The target is a DUF7674 domain-containing protein from Bacillota, possibly just one domain of it: MKYCNLSKELIICIPELRTIYEQELELWDGEDPGAHNIFGDVLNPFLIQELRKNIKGELLERIFEFLEKMATSNDVLVKEVLGCTVLERIGDDKAILKKAEKYMKKETKKISEEIENGWRK

The starting design was a 67-residue minibinder with three helices: SALENLKRRFERVMELANIPDDKVQRVRAQVKAAYDALIASGNPTRKEIRDVIGALSFLGSLAEKRQ

Computed backbone of the complex, before any changes:
Amino acid sequence: MKYCNLSKELIICIPELRTIYEQELELWDGEDPGAHNIFGDVLNPFLIQELRKNIKGELLERIFEFLEKMATSNDVLVKEVLGCTVLERIGDDKAILKKAEKYMKKETKKISEEIENGWRK
Amino acid sequence: SALENLKRRFERVMELANIPDDKVQRVRAQVKAAYDALIASGNPTRKEIRDVIGALSFLGSLAEKRQ
């Protein structure tokens, strides 16, 4: 998994995002917003809403499987999107974080714990 | 820390965007102003950091296409 393909791979794996993704691209007038904006403005709101529904399902399993692929990537820029954008957003809300932790795989959970520990004093 | 990560990313993207393109230079100046304001605040929130990371992501993409 490489940074330059990250947004396209996201939509291939989670096609439920396609309409939201296309609407986001319209806001950028044909410019590439970059992966942090796609994950921050497309994936994050969708993921937060799915976690709030508290409905066990394969969609959340697919999303967290994709996040684990990001966590295990050799590309540090992919790991930065996961940590700095996705996991930082999840950490804003402790109730959401608690729900997300049920789906986090090993490496995703390790990164999330490091992030949250860094914010505690 | 999230702030130290932001600072390293800022420097990396500013160097990448140091190219003679009018749009890149305008966006580069805007992103620098947002970053400087965040640093001057002294205690940025998680969201404020993510917002600047988003601005840096766009600048990086723009600069790479215009090299």

The site ran from the target's W28 and the loop at E31 to G34, past H36 and N37, across a helical surface bearing E80, C84, E88 and D92, and out to E116 and W119. The binder laid its third helix along this largely acidic stretch, with its first helix reaching the target's E80 and W119. Every structure and every effect on binding described here was computed, and none was measured.

Each round mutated the best design so far, called the template. The first tried I53A, in the binder's third helix: a probable large impairment. I53 had rested against the target's H36 and C84, and with alanine there the binder could no longer be placed with confidence. A lone methyl group was presumably too small to fill that space.

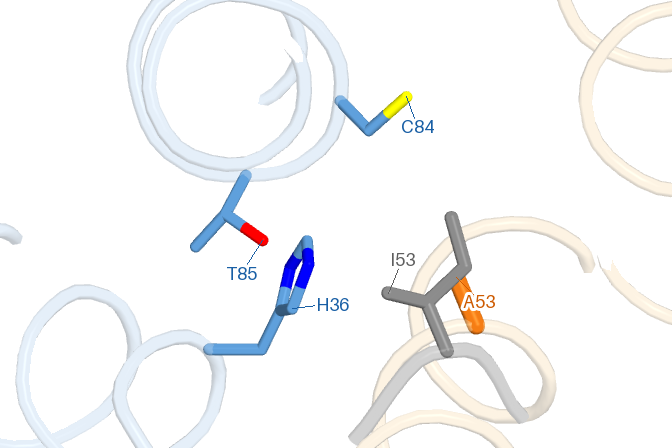
I53A near the target's H36, C84 and T85, with the old side chain in gray, the new one in orange and target residues in blue. Dashes in these pictures mark polar contacts in a single prediction; the text follows the consensus of the predictions, so the two can differ.

Benchmarked against the template, the R9A/R46K/R66Y variant ranked higher for predicted binding. In the first helix, A9 gave up a salt bridge to the target's E80. In the third, K46 kept only the bridge to target D92 out of arginine's broad network, and Y66 traded a bridge to target E31 for a glancing touch.

Elsewhere, binder residues N5, R12 and S57 gained packing against the target's C84, L77 and G34, respectively, while binder I49 and R50 lost theirs against W119 and E88. No single mutation could take the credit, and all three entered the template.

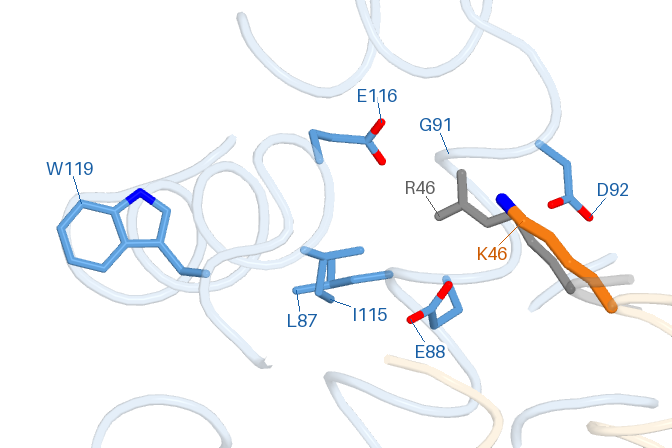
R46K among the target's E88, G91, D92, E116 and W119.

The prediction for Y66R, which put the original arginine back, was strongly unfavorable. Tyrosine had only grazed the target's E31, yet the reversal left no reliable binding pose. The contacts did not explain this, especially as R66 had formed a salt bridge in the starting design.

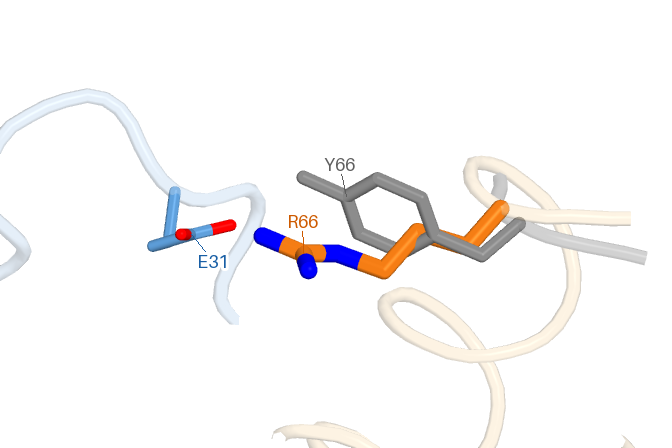
Y66R beside the target's E31.

The F10Y mutant, in the first helix, looked like a step backward in the model. Neither ring made steady contact with the target, so any cost of the added hydroxyl may have arisen within the binder's own fold.

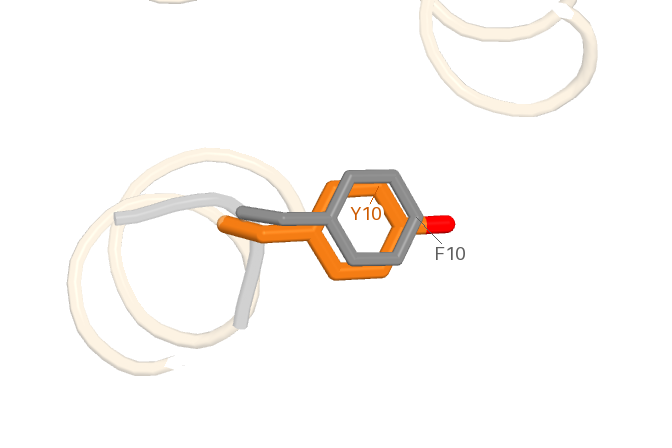
F10Y, with no target residue close enough to draw.

Next came L62H, in the third helix: probably a severe impairment. Leucine had merely brushed the target's E31, but the histidine variant had no convincing placement. One possibility is that a hydrophobic residue here helped hold the binder's helices together.

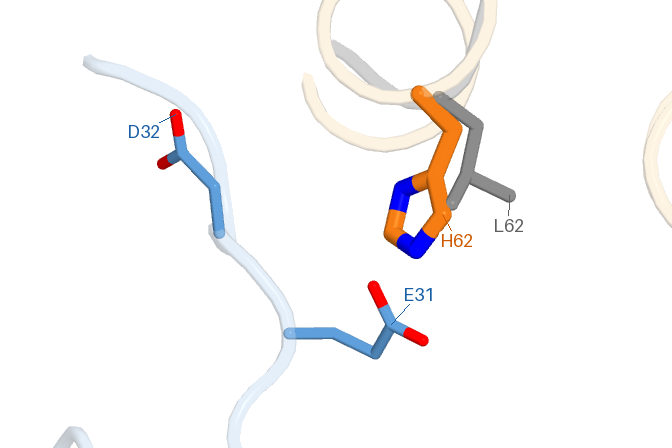
L62H, laid onto the earlier design's pose, near the target's E31 and D32.

Compared with the template, S1Y ranked far lower for computed binding. Serine, at the binder's N-terminus, had no steady partner, whereas tyrosine lay against the target's G83, C84, E114 and I115. Binder A2 also picked up target C84 and E88, and binder K46 formed a bridge to E88. These added contacts offered no explanation for the drop.

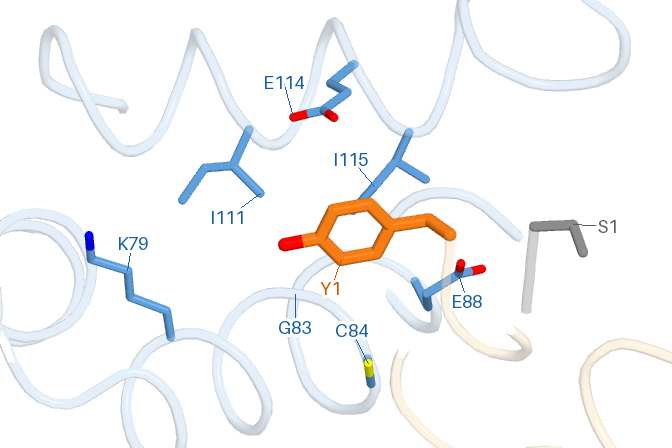
S1Y with the target's G83, C84, E114 and I115.

A9I, in the first helix, was predicted to be strongly favorable. Alanine had made no lasting contact, while isoleucine packed against the target's E80. Glutamate has a short hydrocarbon stretch beneath its charge, and a larger nonpolar side chain may have fitted well against it. I9 joined the template.

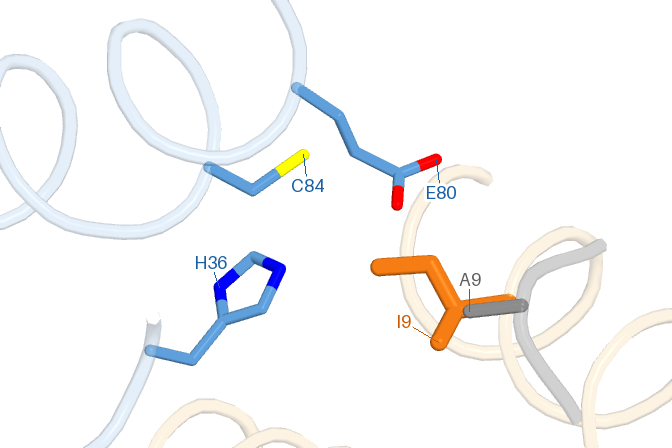
A9I near the target's H36, E80 and C84.

Honestly, the modelled R50V mutant looked like a big step backward. From the third helix, arginine had formed a salt bridge with the target's D92 and leaned on R89, despite their like charges. Valine only skimmed the target's C84, suggesting that arginine's reach and charge pairing had outweighed any repulsion.

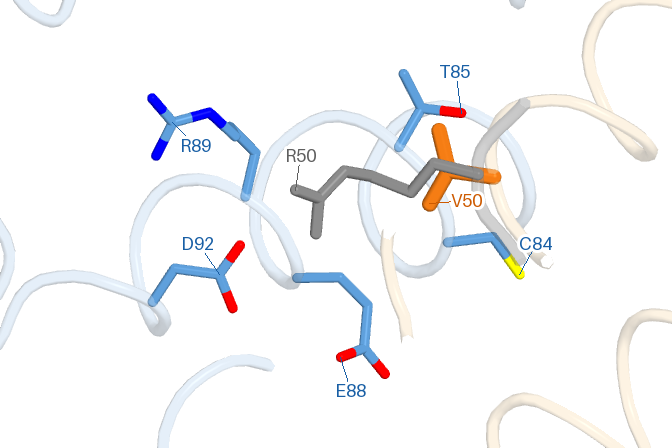
R50V with the target's C84, E88, R89 and D92.

F58V, farther along that helix, was a probable major impairment. Phenylalanine had nestled against the target's W28, E31 and P33, with a backbone hydrogen bond to P33. Valine still touched W28 and P33 but lost the rest, and binder K23 and K65 both lost their salt bridges to target E31. The broad ring may have positioned this loop for its other partners.

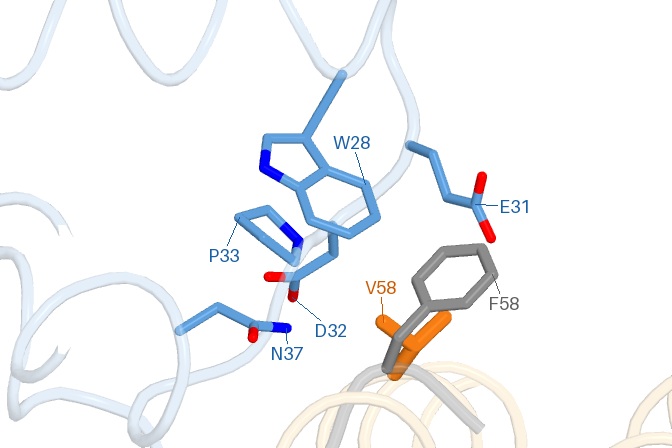
F58V against the target's W28, E31 and P33.

Set against the template, S1W/N5Y/R50Y ranked far lower for expected binding. Binder S1 had been free of steady contacts, N5 had touched the target's C84, and R50 had engaged target R89 and D92. With three aromatics in their place, no dependable pose emerged. Losing R50 was a plausible cause, but this round could not separate the mutations.

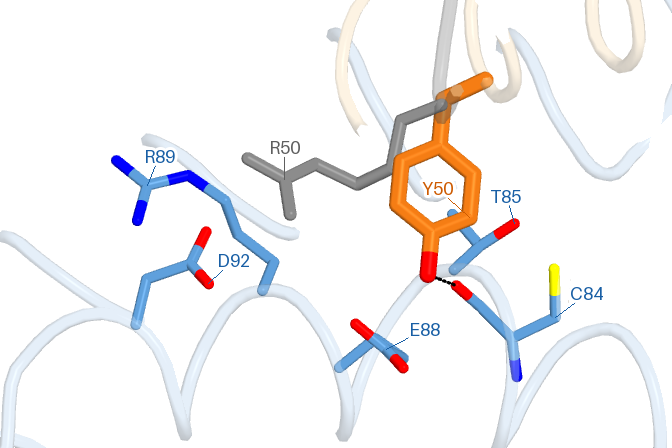
R50Y near the target's E88, R89 and D92.

S1F alone was computed to be unfavorable. Unlike serine, phenylalanine reached the target's I115, and binder A2 and K46 both gained contact with target W119. As with tyrosine, an aromatic at the terminus added contacts yet fared worse, for no evident reason.

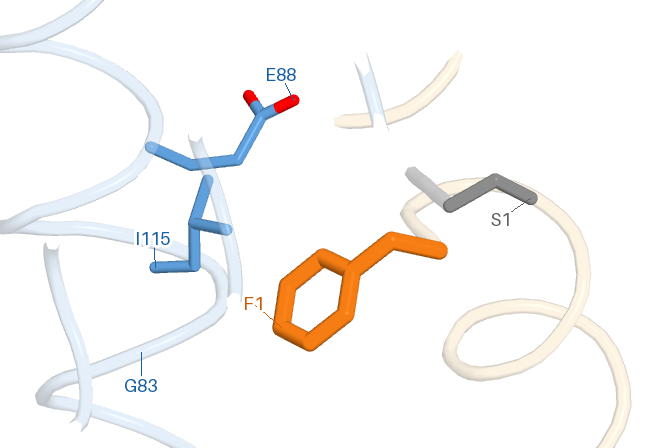
S1F with the target's G83, E88 and I115.

The A2L/E4D/K46I mutant looked like a large setback in the prediction. Binder A2 had only grazed the target's E88, whereas leucine packed against C84, E88 and W119. D4 lost glutamate's faint touch on target K121. K46, by now only lightly touching target E88 and D92, became an isoleucine that just brushed E88.

Binder N5 also gained target W119, and binder R50 bridged to E88. Removing a positive charge beside an acidic patch may have hurt, though that change was not isolated.

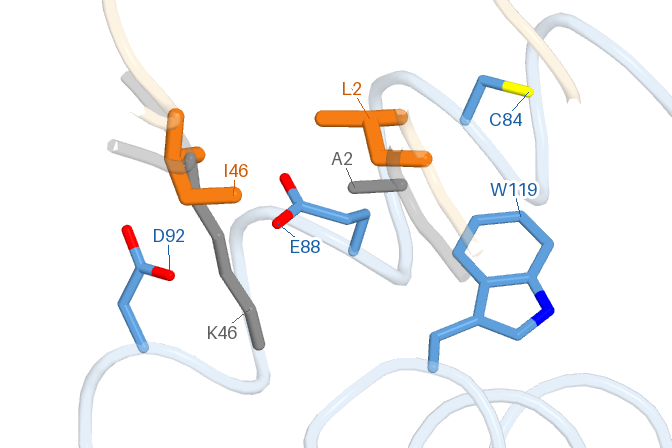
A2L and K46I among the target's C84, E88, D92 and W119.

Then came K46R, a return to the starting residue: a probable improvement. In place of lysine's light touches, arginine formed salt bridges with the target's E88, D92 and E116, hydrogen-bonded to the backbone of G91, and packed against G91 and W119. Binder A2 and I49 also settled against W119, and R50 against E88.

Arginine's wide, flat guanidinium group can serve several partners at once, which likely suited this acidic cluster. The result also hinted that the second round had succeeded in spite of R46K. R46 was carried forward.

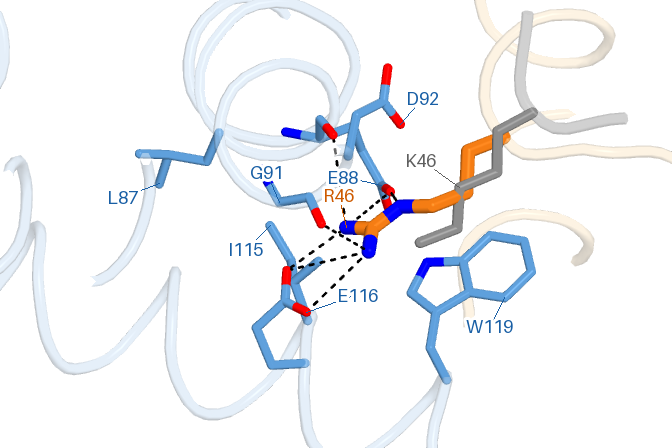
K46R among the target's E88, G91, D92, E116 and W119.

Benchmarked against this new template, A2M/R12H/S61T ranked far lower for modelled binding. M2 added the target's C84 and E88 to alanine's contact with W119, and T61 kept serine's packing and hydrogen bond to the backbone of target D32. H12, however, lost both the contact with target L77 and the salt bridge to E80. That made R12H the natural suspect, though an unproven one.

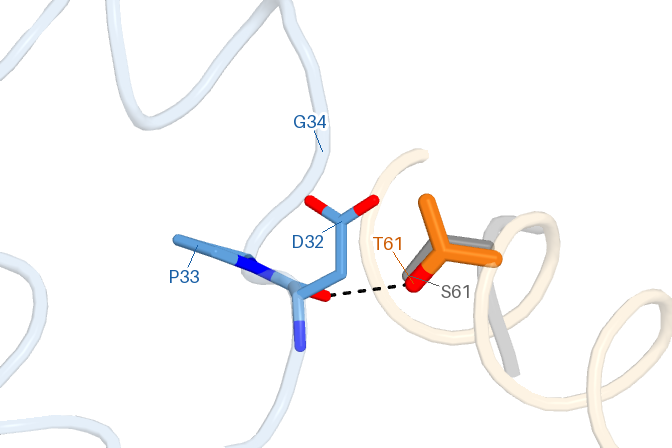
S61T beside the target's D32, P33 and G34.

I53V had essentially no predicted effect. Valine held on to the target's H36 while letting go of C84. Taken with the alanine result, this suggested that a branched hydrophobic side chain was enough, even one a carbon smaller. The template kept isoleucine.

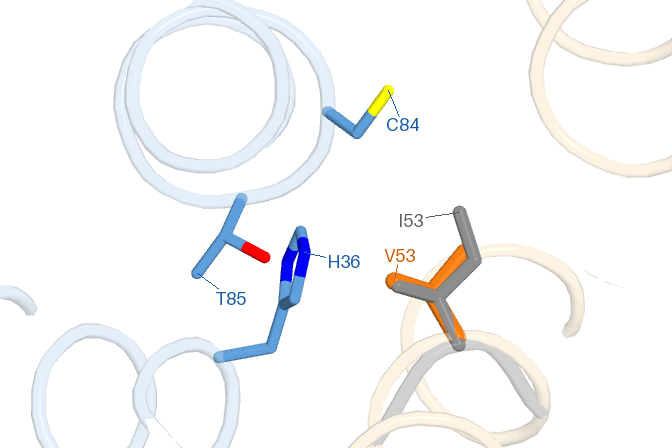
I53V near the target's H36, C84 and T85.

The N5M/S57I/F58I mutant looked like a long step backward in the calculations. Binder N5 had touched the target's C84, and F58 had covered target W28, E31 and P33. Binder S57 had sat against target G34 and H36, hydrogen-bonding to the backbone of A35 and H36. The variant could not be placed reliably. Losing the hydroxyl and the ring may both have mattered, but their shares were unknown.

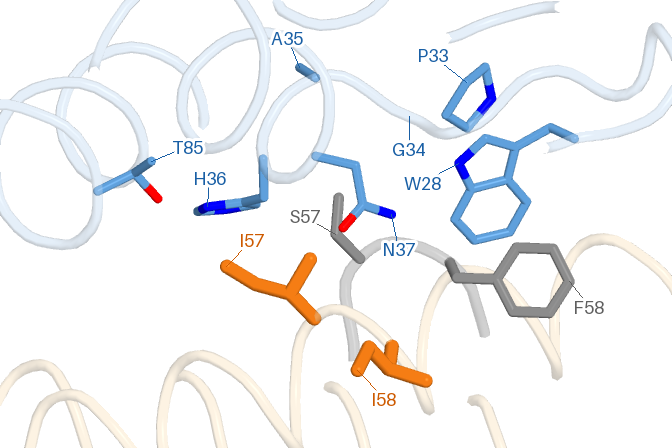
S57I and F58I with the target's W28, P33, G34, A35 and H36.

The best design overall was the template left by K46R. It differed from the start only by R9I/R66Y and ranked far higher for predicted binding, with a confidently modelled interface.

Its sequence was: SALENLKRIFERVMELANIPDDKVQRVRAQVKAAYDALIASGNPTRKEIRDVIGALSFLGSLAEKYQ

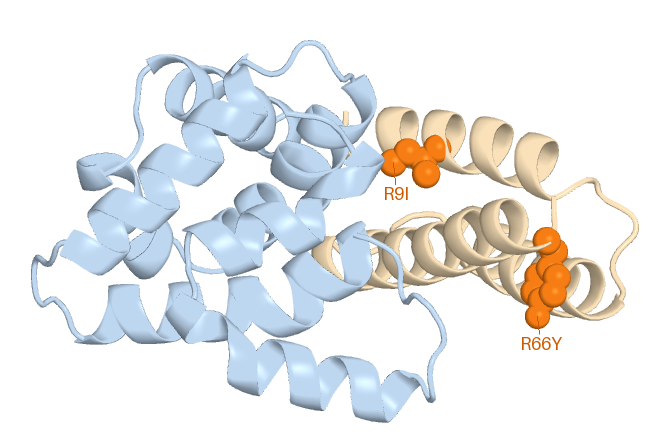
The whole final complex, with the target in pale blue, the binder in pale orange and the side chains changed by R9I/R66Y as orange spheres.

For this target, the predictions favor a binder whose third helix carries most of the interface. They favor arginine at binder positions 46 and 50, facing the acidic patch around the target's E88 and D92, isoleucine or valine at 53 against target H36, and phenylalanine at 58 over target W28 and P33. On the first helix, isoleucine is much preferred to alanine at 9, beside target E80. Binder R12 and S57 look worth keeping, although neither was mutated alone, and so do F10, L62 and Y66, despite making little or no contact.

The predictions disfavor aromatics at binder position 1, alanine at 53, and valine in place of R50 or F58. They also argue against judging a mutation by its new contacts alone, since several variants touched more of the target and still ranked lower.